User: The target is a nitroreductase from Chloroflexota.

Target sequence: MKEEIERALQTDSLIDITTTGRMTGQSHRIEIAFHYLDQDIYISGMPGRRDWYANLVANPEFTLHLKQSIQADIPAIATPILDEAQRRKVLANIIQKWGRQNELESFVKNSPLVEVQLNIGENTA

Starting minibinder: SLEEYIEDFEEHMEDQIGNMKDLGLSPEELKIHAQKAYEAAKEAVKKFLETMKSKFSEEDLKRFEKEAYEIFFELLRAFLSQ

Co-folded model of the target and the binder:
């Protein structure tokens, strides 16, 4: 992974993602927080339904847009994390940063959670 | 159908505006993010129209654009009134 991308993952807090709308195939570009934990990238949200999550479940290929320390558009693949033990481990770290550690079970049960793999080497000349 | 594209746009804007709720914004930051959301909505309308023009009449495209902005401003106003 390129050094500038690694630095952005360590320092940034907000990205855009562009997903494929499951109803029409239209692109949906939205702003969202991400979490870089032990060199793994996660996207989550408060408990409840999210359009971006439904779109990623239907089509896991998307674009991750770095926009804070650098500008970069990176092809990515989302993998939903469904296993309860894995969800608890990851979400405990995420919600501690949000000050919501007393709500862990609600997040484990109902929050969207995906892990992201970046495809950084796709466009070498 | 046209209605599917309008509904899809609404879901898209619900995410865009709804994620601002999770950011813990000050009143000054809220103004900045509302402006960013408006710019994102304009870009989304442009992108939707570009892909729709081969499938829909000029009349339908004008209707989509009108309804899309109505939806966006209704969502933004509701969010800001909280």
């Amino acid at each position: 992974m390129k050094e500038e991308i690694e630095r952005a993952l360590q320092t940034d807090s907000l990205i855009d993602i562009t997903t494929t709308g499951r109803m029409t195939g239209q692109s949906h570009r939205i702003e969202i927080a991400f979490h870089y934990l032990d060199q793994d990238i996660y996207i989550s949200g408060m408990p409840g339904r999210r359009d971006w999550y439904a779109n990623l479940v239907a089509n896991p290929e998307f674009t991750l847009h770095l926009k804070q320390s650098i500008q970069a558009d990176i092809p990515a693949i989302a993998t939903p994390i469904l296993d309860e033990a894995q969800r608890r481990k990851v979400l405990a770290n995420i919600i501690q940063k949000w000050g919501r550690q007393n709500e862990l079970e609600s997040f484990v049960k109902n929050s969207p959670l995906v892990e992201v793999q970046l495809n950084i080497g796709e466009n070498t000349a | 159908s046209l209605e599917e594209y309008i509904e899809d746009f609404e879901e898209h804007m619900e995410d865009q505006i709804g994620n601002m709720k999770d950011l813990g914004l000050s009143p000054e930051e809220l103004k900045i993010h509302a402006q960013k959301a408006y710019e994102a909505a304009k870009e989304a309308v442009k992108k939707f129209l570009e892909t729709m023009k081969s499938k829909f009449s000029e009349e339908d495209l004008k209707r989509f654009e009108k309804e899309a902005y109505e939806i966006f401003f209704e969502l933004l106003r509701a969010f800001l009134s909280q």

All structures and binding changes here are computed predictions, not laboratory measurements.

What does L23F do? Binder Leu23, in the first helix, only grazes target Leu14 and Glu31.

Reply: Predicted binding is greatly improved, and this variant becomes the parent sequence. Phe23 rests against target Leu14, Glu31, Ile32 and Ala33. The larger ring probably covers a patch of strand that leucine hardly reaches.

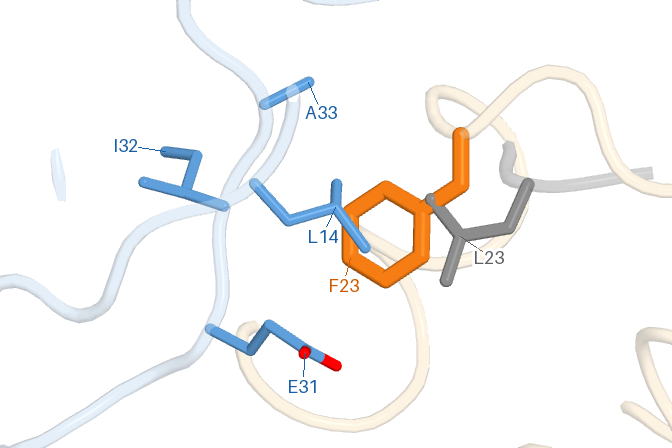
L23F, with the old side chain gray, the new one orange, and target Leu14, Glu31, Ile32 and Ala33 blue. Each close-up shows one of several predicted models, with close polar atoms joined by dashes; the description keeps to bonds found in a majority of the models.

User: What about D15R with K47R? Binder Asp15 contacts target Ile30 and hydrogen-bonds to the backbone of Asp51 and Trp52, while binder Lys47 brushes target Gln26.

Reply: The variant is predicted to bind far worse, with no reliable placement on the target. Arginine may be unable to replace a short backbone-binding carboxylate, though neither substitution is isolated.

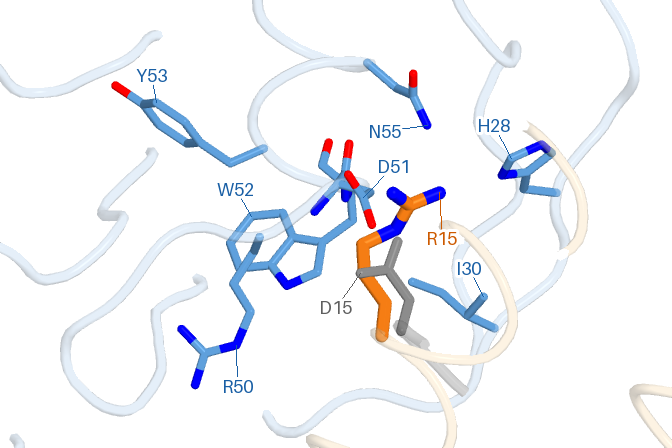
D15R overlaid on the parent's pose, near target Ile30, Asp51 and Trp52.

User: And K21Q? Binder Lys21 lies against target Met46, near the similarly charged Arg50.

Reply: Predicted binding is essentially unchanged, so the parent sequence stays. Gln21 still touches target Met46, and removing the charge repulsion seems to matter little.

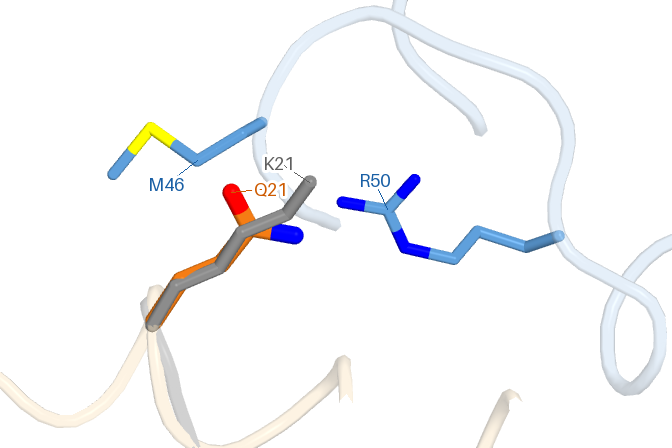
K21Q beside target Met46 and Arg50.

User: Binder Asp8 touches target Met23 and hydrogen-bonds to Thr24 and His28. How does D8E fare?

Reply: It reduces predicted binding. Glu8 keeps those hydrogen bonds and adds others to the target loop's backbone, but binder His12 loses its bond to target Arg29, and binder Glu11 leaves target Met23. The extra methylene may nudge the helix out of position.

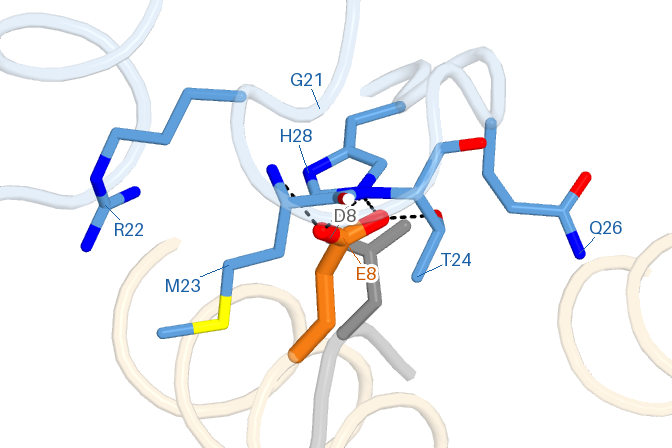
D8E among target Gly21, Met23, Thr24 and His28.

User: What happens with E7M? Binder Glu7 leans on target Met23.

Reply: Predicted binding stays about level, and Glu7 is retained. Met7 meets the same target methionine, so this contact apparently does not require a charge.

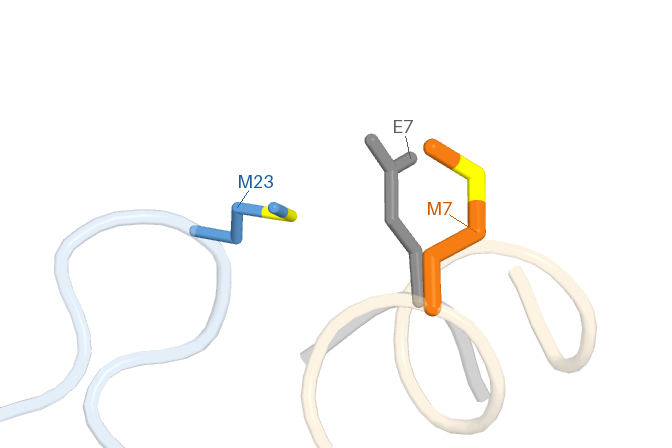
E7M next to target Met23.

User: And F23M, where the binder's ring covers target Leu14, Glu31, Ile32 and Ala33?

Reply: This variant is predicted to bind worse. The new methionine reaches target Leu14 and Glu31 but misses Ile32 and Ala33. A flexible hydrophobic chain seems a poor replacement for a broad, flat ring.

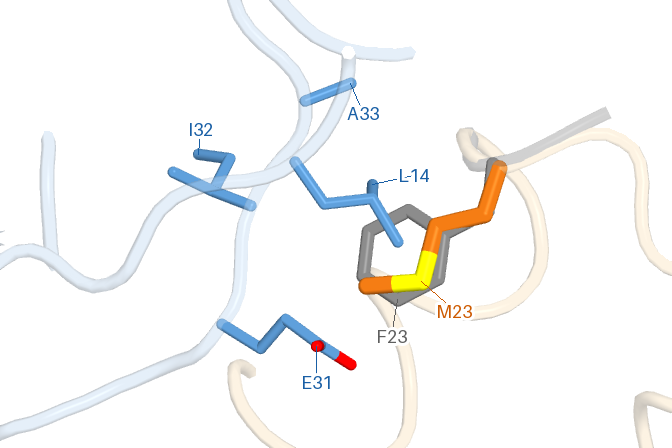
F23M facing target Leu14, Glu31, Ile32 and Ala33.

User: What about Y5F with D15P? Binder Tyr5 rests on target Thr24, and binder Asp15 bonds to the target backbone at Asp51 and Trp52.

Reply: Predicted binding is sharply reduced, and no dependable pose emerges. Proline lacks the carboxylate and tends to break helices, making it the likelier cause, but the effect of removing the tyrosine hydroxyl cannot be separated out.

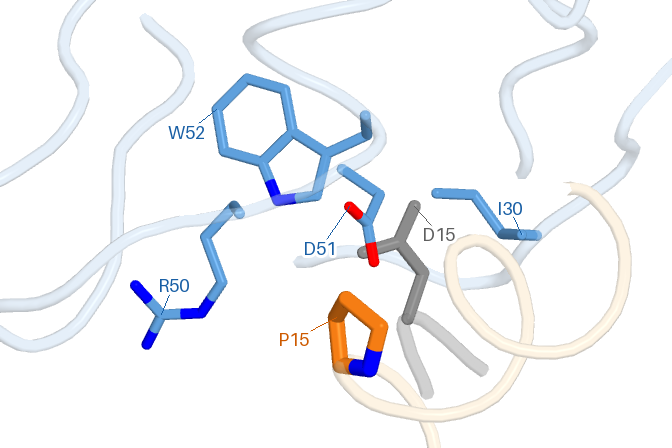
D15P superimposed on the parent's pose, by target Ile30, Arg50, Asp51 and Trp52.

User: In the binder's second helix, Phe48 and Thr51 both touch target Gln26, the threonine with a hydrogen bond. What do F48N and T51K do together?

Reply: They reduce predicted binding. Both new residues hydrogen-bond to target Gln26, but the aromatic packing is gone. That loss may outweigh the added polar contact, although either substitution could be responsible.

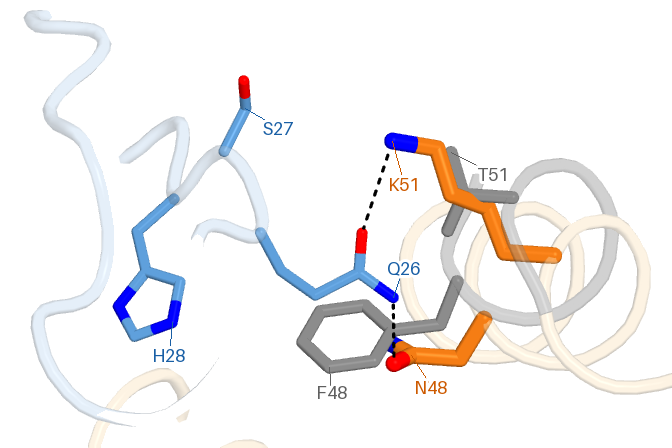
F48N and T51K near target Gln26, Ser27 and His28.

User: And E11W? Binder Glu11 forms a salt bridge with target Arg22 and touches Met23 and the like-charged Asp51.

Reply: There is no clear change in predicted binding, so Glu11 stays. Trp11 lies against target Arg49 and Asp51. New packing and less repulsion may offset the lost salt bridge.

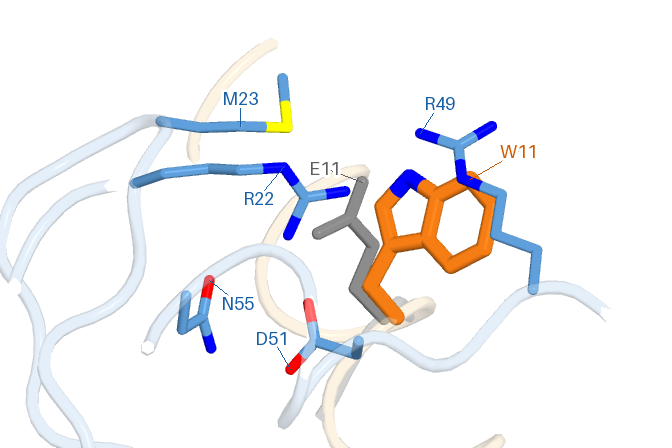
E11W amid target Arg22, Met23, Arg49 and Asp51.

User: What does Y5T do, given that binder Tyr5 sits against target Thr24?

Reply: The variant is predicted to bind much worse. Thr5 scarcely reaches target Thr24, and binder Glu11 loses contact with target Met23. Threonine is probably too short to brace the helix against this loop.

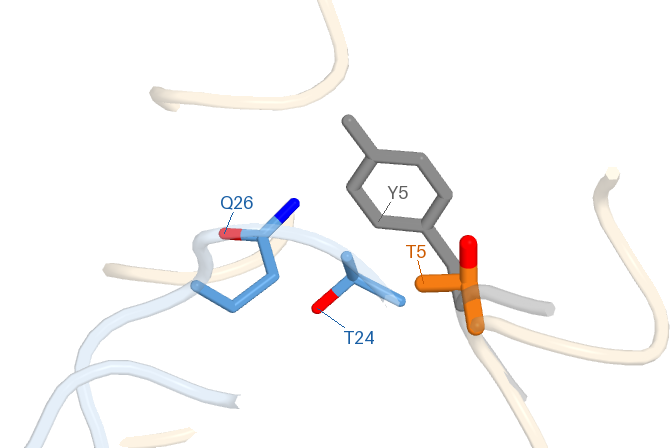
Y5T beside target Thr24 and Gln26.

User: And Y5A, at that same contact with target Thr24?

Reply: Predicted binding is again greatly reduced. Ala5 makes no lasting target contact, and binder His12 now touches target Arg29 without its backbone hydrogen bond. Both small replacements suggest that this position needs bulk.

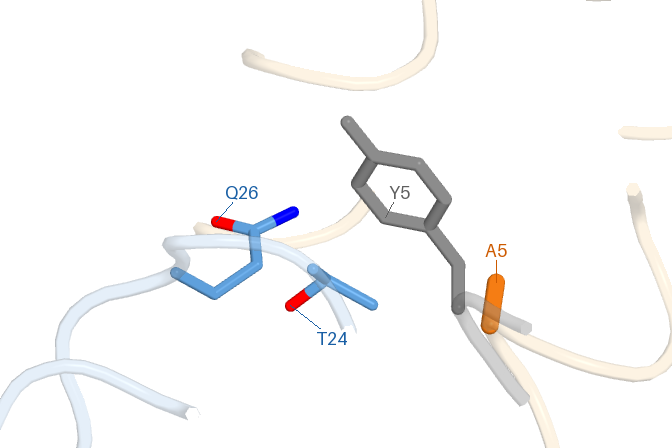
Y5A with target Thr24 and Gln26.

User: Binder His12 contacts target His28 and hydrogen-bonds to the backbone of Arg29. How does H12Q compare?

Reply: It is predicted to bind better and joins L23F in the parent sequence. Gln12 preserves both interactions and also touches target Ile30. Its flexible amide may fit the strand more easily than a rigid imidazole.

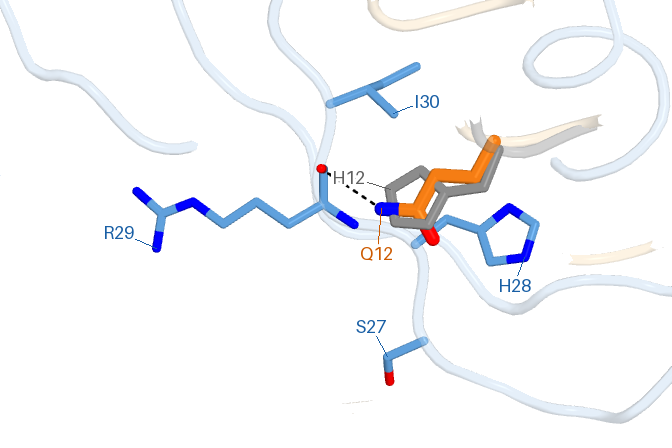
H12Q along target Ser27, His28, Arg29 and Ile30.

User: What about E14R? Binder Glu14 sits near another acid, target Asp51.

Reply: Predicted binding is about the same, and the substitution is not kept. Arg14 finds no stable partner on the target, which may be why reversing the charge gains nothing.

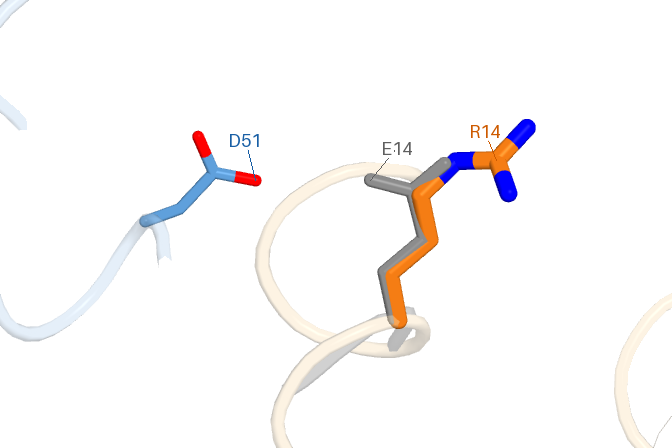
E14R near target Asp51.

User: And E7V with D8M? Both original binder residues touch target Met23, and the aspartate hydrogen-bonds to target Thr24 and His28.

Reply: Predicted binding is greatly reduced, leaving the binder's position uncertain. Losing the aspartate's hydrogen bonds is the likelier cause, since position 7 tolerates methionine, but valine could contribute by weakening the helix.

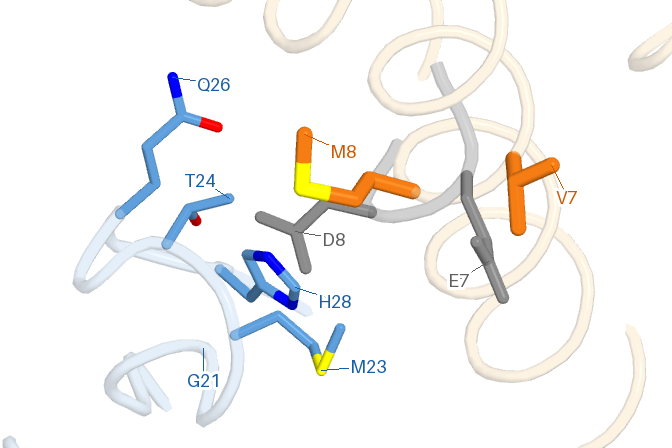
D8M and E7V by target Met23, Thr24 and His28.

User: What does D8L do alone, replacing that same partner of target Thr24 and His28?

Reply: It is predicted to bind far worse, also without a trustworthy pose. Leucine branches like aspartate but its side chain cannot hydrogen-bond. Together with D8E, this suggests that both polarity and length matter here.

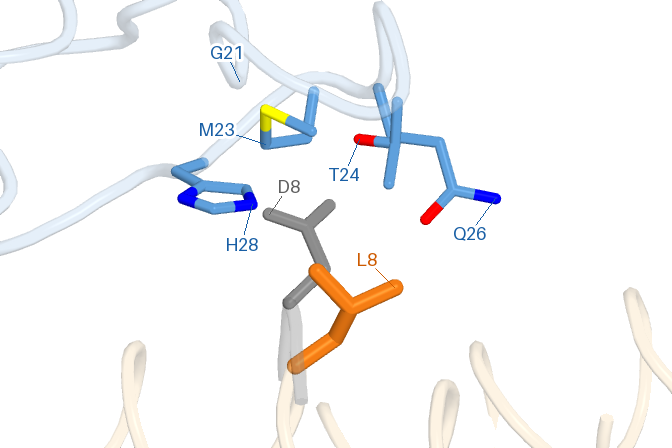
D8L among target Gly21, Met23, Thr24 and His28.

User: How about Q12R with K21E? Binder Gln12 contacts target His28, Ile30 and the Arg29 backbone, while binder Lys21 touches target Met46 near Arg50.

Reply: The pair strongly reduces predicted binding. Arg12 bonds to the backbone of target Ser27 and Arg29 but leaves Ile30, and binder Gln16 loses its bond to the target Glu31 backbone. Binder Glu21 gains a salt bridge to target Arg100. A disturbed fit along the strand may outweigh the new bonds, though neither substitution can be singled out.

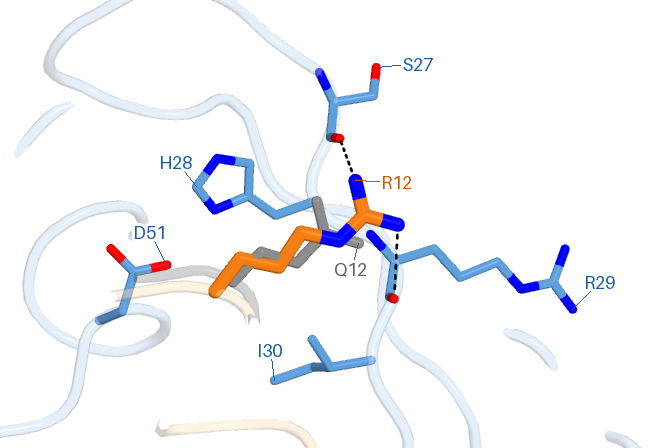
Q12R beside target Ser27, His28, Arg29 and Ile30.

User: Binder Asn19 touches target Ile32 and hydrogen-bonds to Trp52 and the Glu31 backbone. What follows from N19D?

Reply: Predicted binding is much reduced. Asp19 trades those contacts for a salt bridge with target Arg50, and binder Asp22 loses its bond to the target Met46 backbone. The site probably needs an amide, which donates hydrogen bonds as well as accepting them.

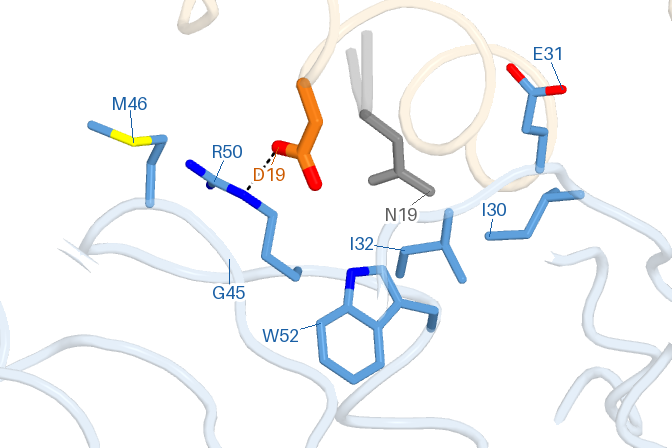
N19D amid target Glu31, Ile32, Arg50 and Trp52.

User: And E7D with F23A? Binder Glu7 meets target Met23, and binder Phe23 covers target Leu14 and Glu31 through Ala33.

Reply: This variant is predicted to bind far worse. Neither shortened side chain holds a target contact. Given the other substitutions at binder position 23, losing the ring probably dominates, though E7D may add to the cost.

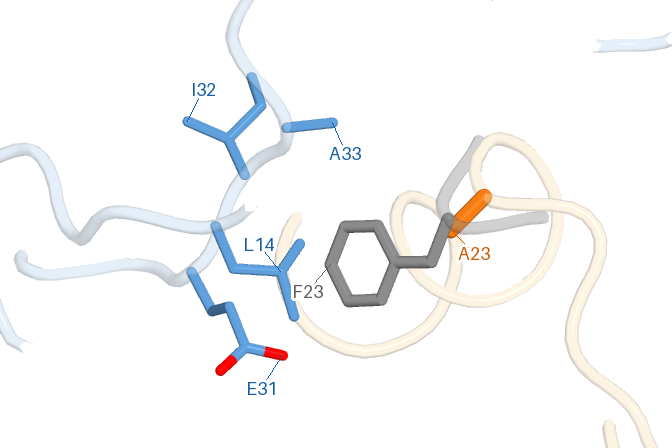
F23A opposite target Leu14, Glu31, Ile32 and Ala33.

User: What about E4L with K21Q? Binder Glu4 only skims target Met23 and Thr24, and binder Lys21 lies on target Met46 near Arg50.

Reply: Predicted binding is improved, and both substitutions are kept. Leu4 settles against target Met23 and Thr24, while binder Gln21 retains the Met46 contact. Since K21Q alone makes little difference in an earlier parent sequence, leucine's hydrophobic packing is the likely source of the gain.

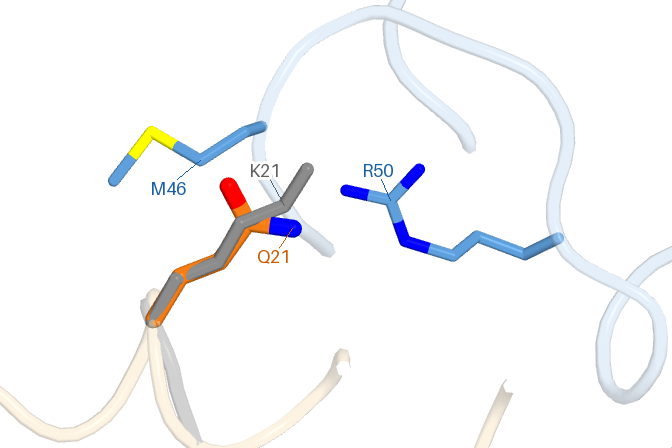
K21Q with target Met46 and Arg50.

User: Which design is best overall, and what does this target want from a binder?

Reply: The best carries E4L, H12Q, K21Q and L23F, and is predicted to bind far better than the starting design.

Final sequence: SLELYIEDFEEQMEDQIGNMQDFGLSPEELKIHAQKAYEAAKEAVKKFLETMKSKFSEEDLKRFEKEAYEIFFELLRAFLSQ

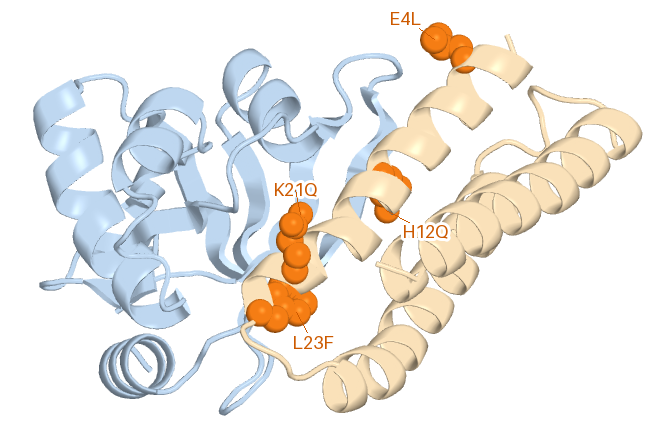
The final complex, with the target pale blue, the binder pale orange, and side chains that differ from the start as orange spheres.

The predictions favor an interface carried by the binder's first helix, with bulky side chains at each end and closely fitted polar ones between. At one end, Tyr5 and probably Leu4 support the contact with the target's Met23–Thr24 loop. At the other, binder Phe23 covers target Leu14 and Glu31 through Ala33 better than leucine or methionine does.

In the middle, they favor short acids and neutral amides, often bonded to the target's backbone. Binder Asp8 pairs with target Thr24 and His28, Gln12 with target Arg29, and Asn19 with target Glu31 and Trp52. Binder Asp15, at target Asp51 and Trp52, also appears important, although it changes only in double substitutions. Binder positions 7, 11, 14 and 21 each tolerate a quite different side chain.

The predictions argue against shrinking binder positions 5 or 23, lengthening Asp8 or making it hydrophobic, and, less certainly, placing arginine at 12 or 15, placing proline at 15, or replacing Phe48 and Thr51 together. They also disfavor giving up backbone hydrogen bonds for a new salt bridge.